Nanobody recognition of a DUF6973 domain-containing protein

The target is a DUF6973 domain-containing protein from Bacteroidota.

Target sequence: MNQSVEKSVLWAKKITDLHEQLAPNSCLEMQMDLHNNKIGRVIFVEHKLYQENQEIIISVLKEKIKTAGLISKPSEIENFNNEFVYLEEL

Starting nanobody, numbered sequentially along the chain: QVQLQESGGGLVQPGSSLRLSCAASGFTFDDYRMFWVRQAPGKGPEWVSSISVNKGNTNYATSVKGRFSISRDNPSKTLYLQMNSLRPEDSAVYYCAAVDVFNLRITIPSPDYRGQGTQVTVSS

In silico complex, binder last:
């Protein structure tokens, strides 16, 4: 549970992506990754996955990912409080 | 071996409807997000529509929204595209495509699998 270090890593990645600001999706990708990391932690605790082998963990996460919602902008993330999200690049 | 086989294309007049089908085999259909891409002569591929595994998340390009409807039937491993109010600019080869659900950043030009396509031609 070292969320301060994790947030610092994400912040550094965000700064690097801002220097490459010709890629607007880099902000959306970072917010997607942050959101999905949170959802994964909730699922991990709620389903007691720390007690399971890798194959079972992957199976549970795969089933949860099947309900993931497509996002195209950061404001849509809050519509998926208990679900993974994904994006499509054209 | 993986196969995606599109069907249902044809030559129709403007304002007509067509229903495209895509029969899938050789992979676990329920593990894949599905989508339609079209390509007109002399143009690059254009994303048309996508549908999640659970069928509750459908998305459309602005050029087809309100006219096209994507659906899937997981037991029969089939993807559909209902195309209504067809216009000449909808003329293209239509491909179905599949991407693994674990791929959270889908790249439309590079799906895991793509079919051979079915021709749709809308002209008077």
């Amino acid at each position: 549970m070292n969320q301060s270090v994790e947030k610092s890593v994400l912040w550094a990645k965000k700064i690097t992506d801002l220097h490459e600001q010709l890629a607007p999706n880099s902000c959306l990708e970072m917010q997607m990754d942050l959101h999905n990391n949170k959802i994964g932690r909730v699922i991990f605790v709620e389903h007691k996955l720390y007690q399971e082998n890798q194959e079972i963990i992957i199976s549970v996460l795969k089933e949860k990912i099947k309900t993931a919602g497509l996002i195209s902008k950061p404001s849509e993330i809050e519509n998926f409080n208990n679900e993974f999200v994904y994006l499509e690049e054209l | 071996q993986v196969q995606l086989q599109e069907s249902g294309g044809g030559l129709v007049q403007p304002g007509s409807s067509l229903r495209l089908s895509c029969a899938a085999s050789g992979f676990t259909f329920d593990d894949y997000r599905m989508f339609w891409v079209r390509q007109a002569p002399g143009k690059g591929p254009e994303w048309v529509s996508s549908i999640s595994v659970n069928k509750g998340n459908t998305n459309y390009a602005t050029s087809v929204k309100g006219r096209f409807s994507i659906s899937r039937d997981n037991p029969s491993k089939t993807l559909y595209l209902q195309m209504n109010s067809l216009r000449p600019e909808d003329s293209a080869v239509y491909y179905c495509a599949a991407v693994d659900v674990f791929n959270l950043r889908i790249t439309i030009p590079s799906p895991d699998y793509r079919g051979q396509g079915t021709q749709v031609t809308v002209s008077s």

Every structure and binding effect described here comes from computation, not from experiment.

The first variant has leucine in place of Arg33, a nanobody CDR1 residue that rests against the target's Tyr86. It is predicted to bind worse and cannot be placed reliably on the target. Leucine may lack the reach or polarity this site needs.

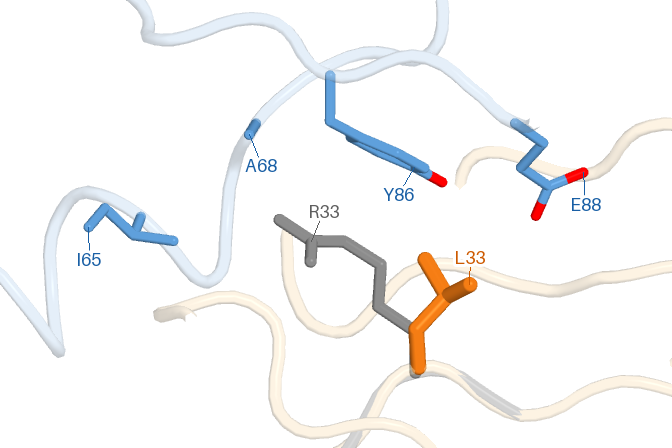
Leucine (orange) in place of Arg33 (gray), overlaid on the parent pose near target Ile65, Tyr86 and Glu88 (blue). In every panel, a dashed line is a polar contact in that particular model; a bond that most other predictions lack is treated as absent in the text.

Glycine in place of Asn54 removes a CDR2 side chain that only grazes target Lys66 and Thr67. The modelled interface improves, and this variant becomes the parent sequence. Gly54 merely brushes Lys66, but the nanobody's Arg33 gains a hydrogen bond to the backbone of target Ile65, while its Ile108 and Pro109 settle against target Glu89 and Leu90, respectively. Glycine's backbone freedom may let the nanobody seat itself better.

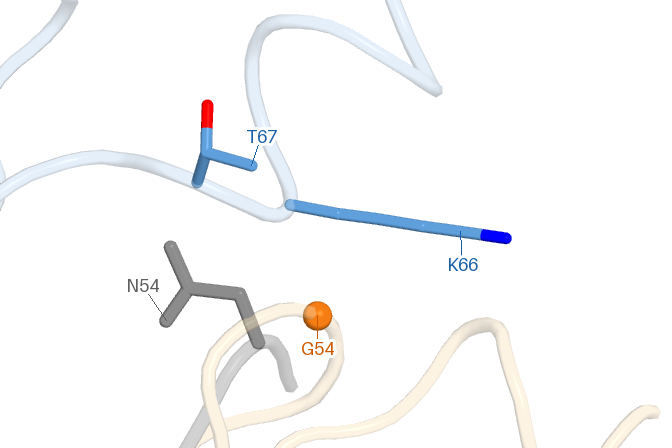
Glycine in place of Asn54, beside target Lys66 and Thr67.

In CDR3, Arg105 lies against target Leu87 and forms salt bridges with Glu29 and Glu89. Leucine in its place brings a large predicted loss. No dependable binding geometry emerges, plausibly because leucine cannot pair with either carboxylate.

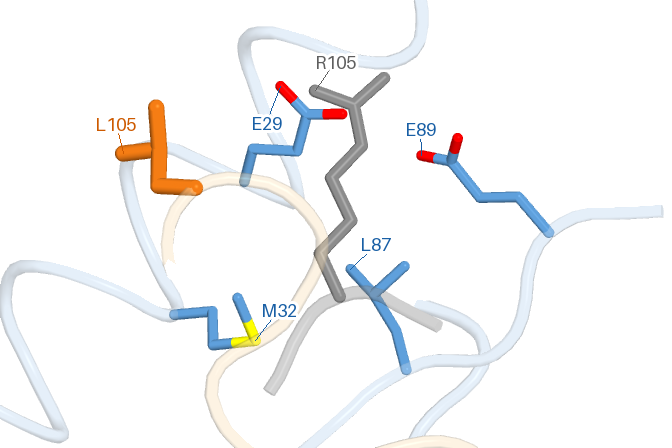
Leucine in place of Arg105, overlaid on the parent pose near target Glu29, Leu87 and Glu89.

Arginine in place of Ser50 alters a CDR2 residue that hydrogen-bonds to target Glu88. The variant is predicted to bind far worse, and its placement is uncertain. Although the charge complements glutamate, arginine probably needs more room than the site offers.

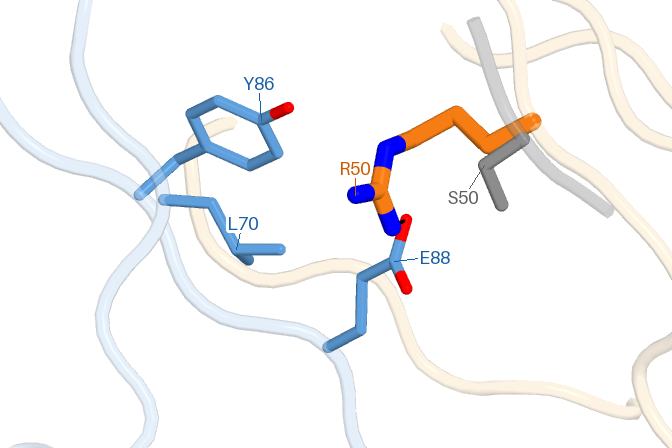
Arginine in place of Ser50, with target Leu70, Tyr86 and Glu88.

Leu104 of CDR3 contacts target Tyr86 and makes a backbone hydrogen bond with Leu87. With tyrosine in its place, the modelled interface deteriorates sharply. The complex is poorly defined, perhaps because the bulky ring keeps the two backbones from pairing.

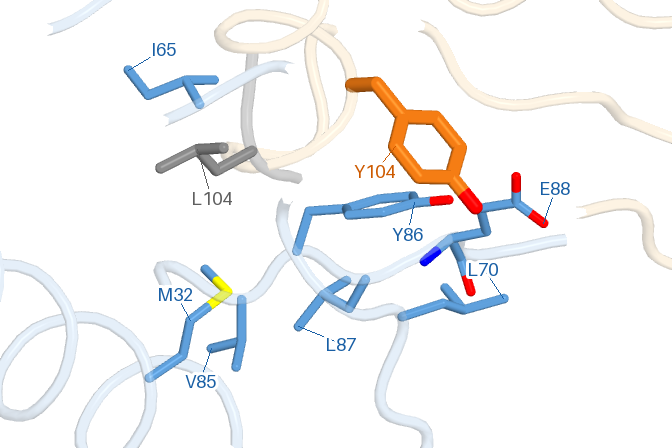
Tyrosine in place of Leu104, overlaid on the parent pose near target Met32, Tyr86 and Leu87.

The next mutation is isoleucine in place of Ser52, a CDR2 residue in marginal contact with target Lys66 and Tyr86. The predicted loss is large. Isoleucine does pack against Tyr86, so the contacts do not explain the result; its branched side chain may crowd its neighbors.

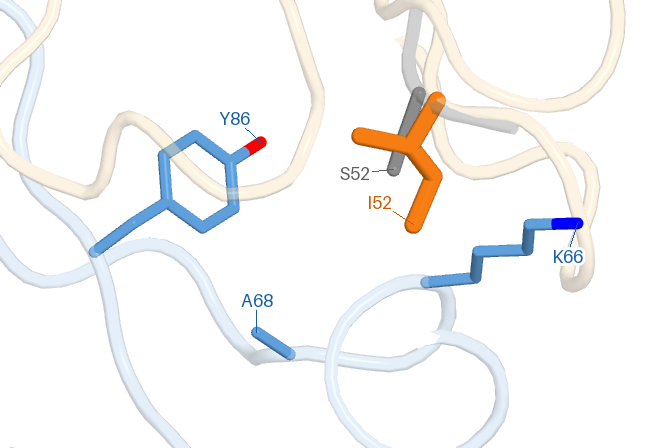
Isoleucine in place of Ser52, near target Lys66, Ala68 and Tyr86.

Lysine in place of Arg33 changes the nanobody side chain that now engages both target Tyr86 and the Ile65 backbone. This variant is predicted to bind much worse and has no reliable orientation. Since neither leucine nor lysine substitutes, the site seems to prefer the flat, hydrogen-bonding guanidinium group to hydrophobicity or charge alone.

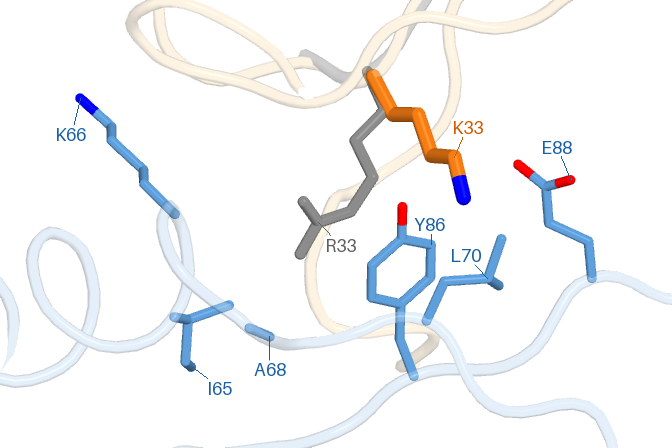
Lysine in place of Arg33, overlaid on the parent pose near target Ile65 and Tyr86.

Phe102 of CDR3 sits on a target helix, against Ile58, Lys62 and Ile65. Arginine in its place causes a large predicted loss and leaves the binding mode unresolved. A positive charge is probably unwelcome between two isoleucines and a lysine.

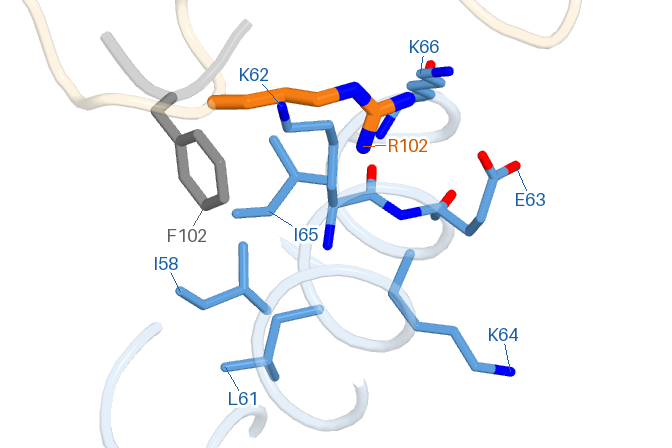
Arginine in place of Phe102, overlaid on the parent pose near target Ile58, Lys62 and Ile65.

Another variant has proline in place of Ile106, a CDR3 residue that touches target Tyr86 and Glu88 and pairs its backbone with Leu87 and Glu89. The modelled interface deteriorates. Proline keeps the Glu88 contact and the Glu89 bond, but loses Tyr86 and the Leu87 bond, the latter presumably for want of an amide hydrogen. Elsewhere, nanobody Arg33 and Ile108 lose their Ile65 bond and Glu89 packing, respectively.

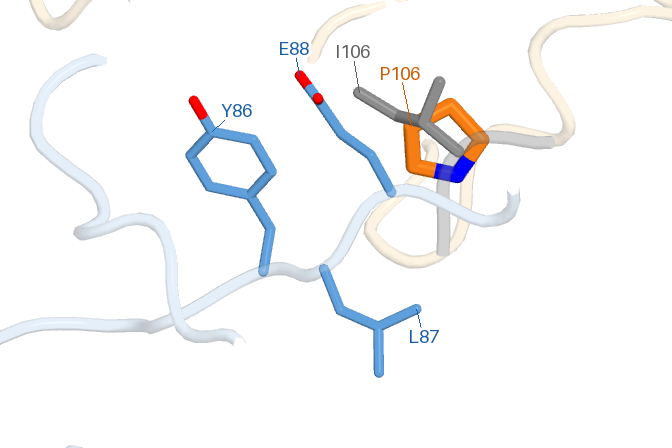
Proline in place of Ile106, alongside target Tyr86, Leu87 and Glu88.

Aspartate in place of Arg105 reverses the charge paired with target Glu29 and Glu89. A large predicted loss follows, with no trustworthy arrangement of the complex. Repulsion among the carboxylates is the likely cause.

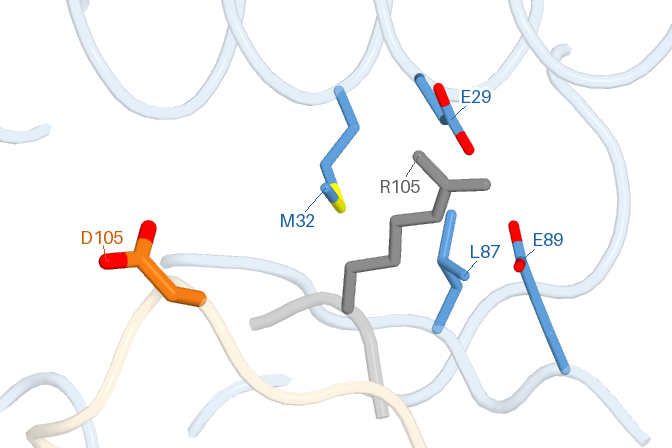
Aspartate in place of Arg105, overlaid on the parent pose near target Glu29 and Glu89.

Tyrosine in place of Arg105 presents a ring and a hydroxyl to the same target glutamates and Leu87. It is predicted to bind far worse, and its position on the target is unclear. Bulk and a neutral hydrogen-bond donor apparently cannot replace the salt bridges.

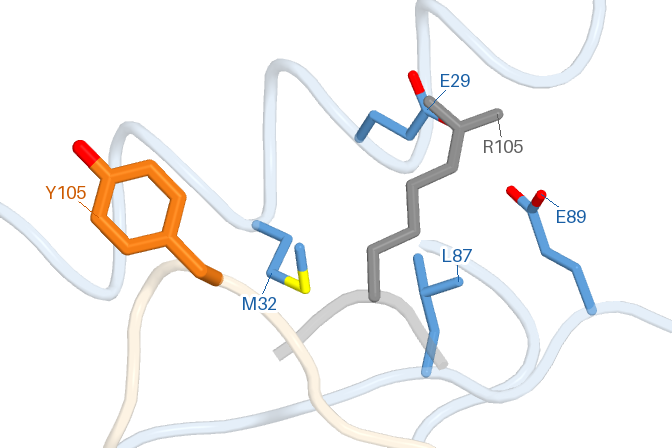
Tyrosine in place of Arg105, overlaid on the parent pose near target Glu29, Leu87 and Glu89.

Asp31 of CDR1 forms salt bridges with target Lys62 and Lys66. Alanine in its place gives a large predicted loss. The nanobody finds no well-defined seat, suggesting that these charge pairs help anchor it to the helix.

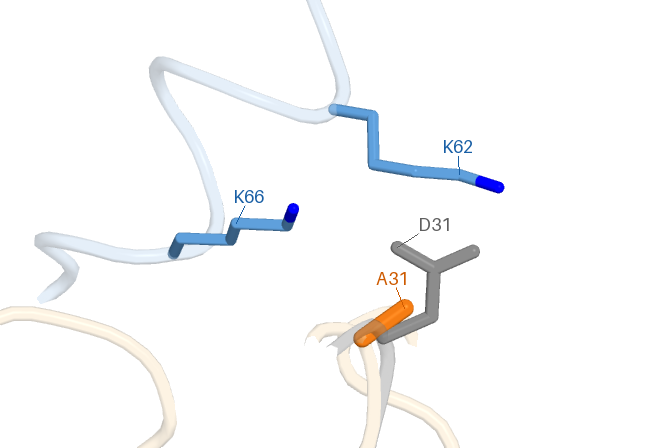
Alanine in place of Asp31, overlaid on the parent pose near target Lys62 and Lys66.

Aspartate in place of Val101 puts a charge where CDR3 leans on target Ile65 and Lys66. The modelled interface deteriorates severely, and no clear geometry remains. Burying a carboxylate beside Ile65 probably costs more than the nearby lysine repays.

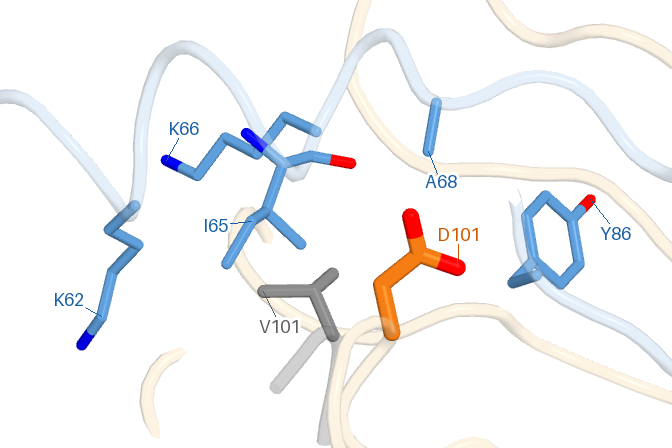
Aspartate in place of Val101, overlaid on the parent pose near target Ile65 and Lys66.

Tryptophan in place of Phe102 enlarges the ring that meets target Ile58, Lys62 and Ile65. The result is a predicted gain, and the mutation joins Gly54 in the parent sequence. Tryptophan retains Lys62 and Ile65 while exchanging Ile58 for Leu61, and its broader face may cover the helix better.

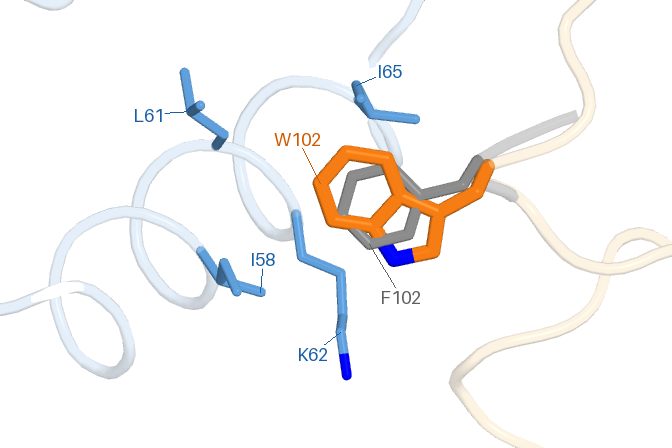
Tryptophan in place of Phe102, with target Ile58, Leu61, Lys62 and Ile65.

Pro111 of CDR3 makes no consistent contact with the target. With phenylalanine in its place, the nanobody is predicted to bind better, and the mutation is added to the parent sequence. Its Phe111 and Phe35 now both contact target Leu90, although its Ile108 gives up packing against target Glu88 and Glu89 and its backbone bond to Glu89. Better burial of Leu90 seems to outweigh those losses.

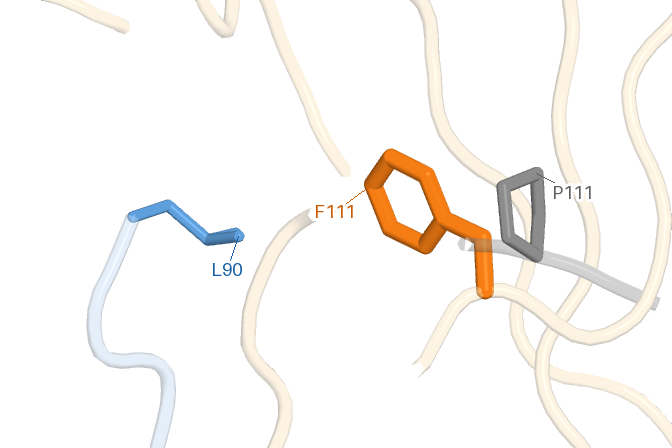
Phenylalanine in place of Pro111, beside target Leu90.

Glycine in place of Trp102 removes the side chain lying across target Leu61, Lys62 and Ile65. There is a large predicted loss. Only a faint contact with Ile65 survives, supporting the inference that this position needs a broad nonpolar surface.

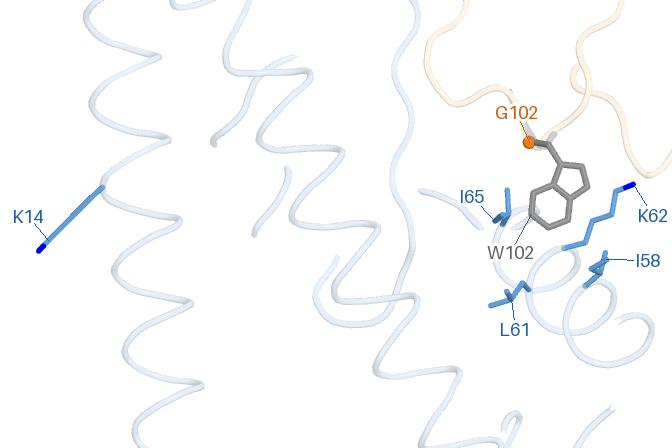
Glycine in place of Trp102, near target Leu61, Lys62 and Ile65.

Asparagine in place of Leu104 sets a polar group of similar size where CDR3 meets target Tyr86 and the Leu87 backbone. The variant is predicted to bind far worse. Both interactions persist, and asparagine also reaches target Met32. Nanobody Gly54 and Asn57 gain hydrogen bonds to the target backbone at Lys66 and Ala68, and nanobody Lys55 pairs with target Glu83, while Phe111 parts from target Leu90. These contacts do not readily explain so large a loss, which may reflect the cost of burying an amide.

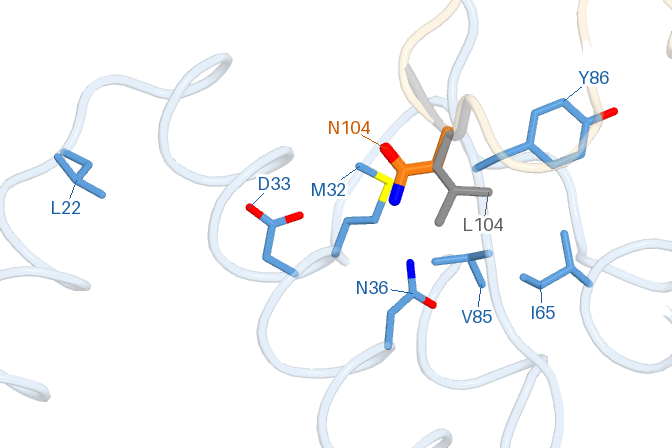
Asparagine in place of Leu104, near target Met32, Asn36 and Tyr86.

In the current parent sequence, Arg105 touches target Met32 and forms a salt bridge with Glu29. With proline in its place, the modelled interface deteriorates greatly. The bound arrangement is uncertain; the missing positive charge probably matters again, and proline may also distort the loop.

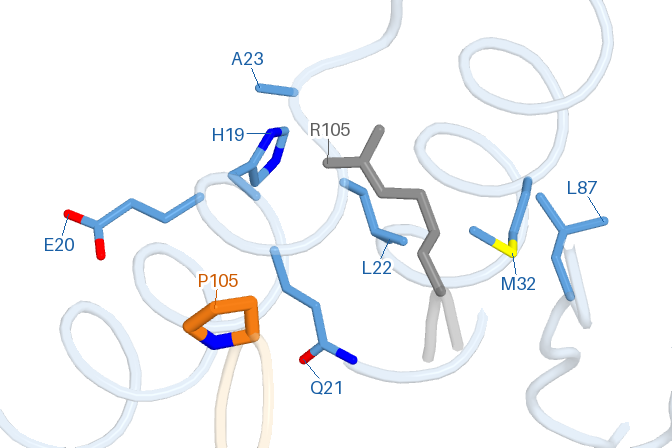
Proline in place of Arg105, overlaid on the parent pose with target residues including Met32 and Leu87.

Asparagine in place of Val101 brings a neutral amide to the contact with target Ile65 and Lys66. The predicted loss is large. Asparagine only skims these residues and Lys62, while nanobody Asp31 loses its salt bridge to Lys62 and Arg33 its bond to the Ile65 backbone. Together with the aspartate variant, this suggests that the site disfavors polar side chains, charged or not.

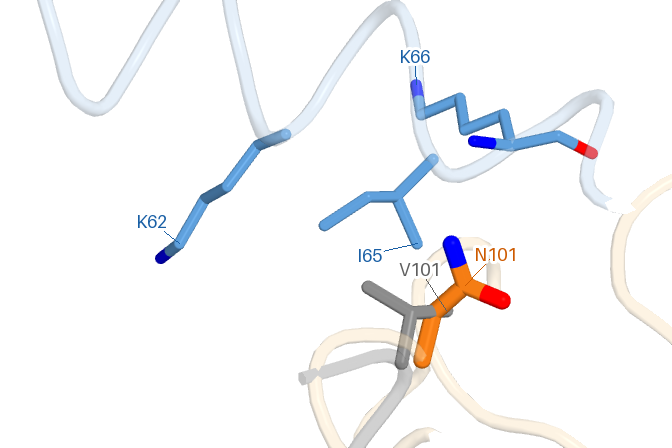
Asparagine in place of Val101, near target Lys62, Ile65 and Lys66.

The best design has glycine in place of Asn54, tryptophan in place of Phe102 and phenylalanine in place of Pro111. It is predicted to bind far better than the starting nanobody, and its interface is modelled with confidence.

Final nanobody: QVQLQESGGGLVQPGSSLRLSCAASGFTFDDYRMFWVRQAPGKGPEWVSSISVGKGNTNYATSVKGRFSISRDNPSKTLYLQMNSLRPEDSAVYYCAAVDVWNLRITIPSFDYRGQGTQVTVSS

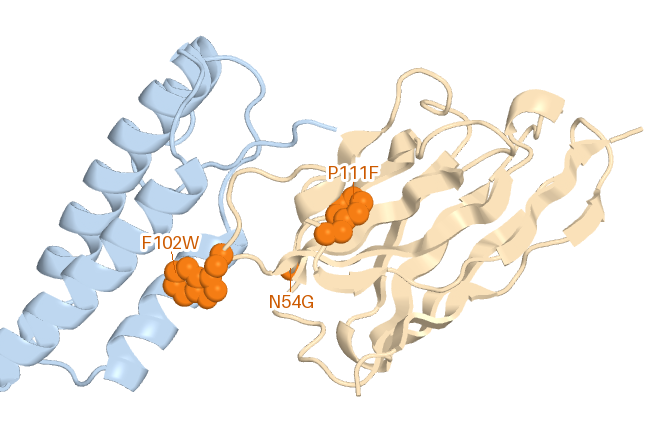
The final complex, with the target pale blue, the nanobody pale orange and the side chains that differ from the start as orange spheres.

The predictions favor a binder that covers the target's helix from Leu61 to Lys66 and runs alongside its terminal segment from Tyr86 to Leu90. At the helix, they favor a large aromatic residue at binder position 102 and a small nonpolar one at 101, with Asp31 pairing with the lysines and Arg33 bridging the Ile65 backbone and Tyr86. Along the terminal segment, the binder's Leu104 and Ile106 combine nonpolar packing with backbone hydrogen bonds, its Ser50 bonds to target Glu88, and its Phe35, Trp47 and Phe111 gather around target Leu90. Arginine is preferred at binder position 105, opposite target Glu29, and glycine at 54.

The predictions disfavor added bulk at binder positions 50, 52 and 104, polar side chains at 101 and 104, loss of the ring at 102, and proline at 105 or 106. They also argue against removing the charge of Asp31 or Arg105, or exchanging Arg33 even for lysine.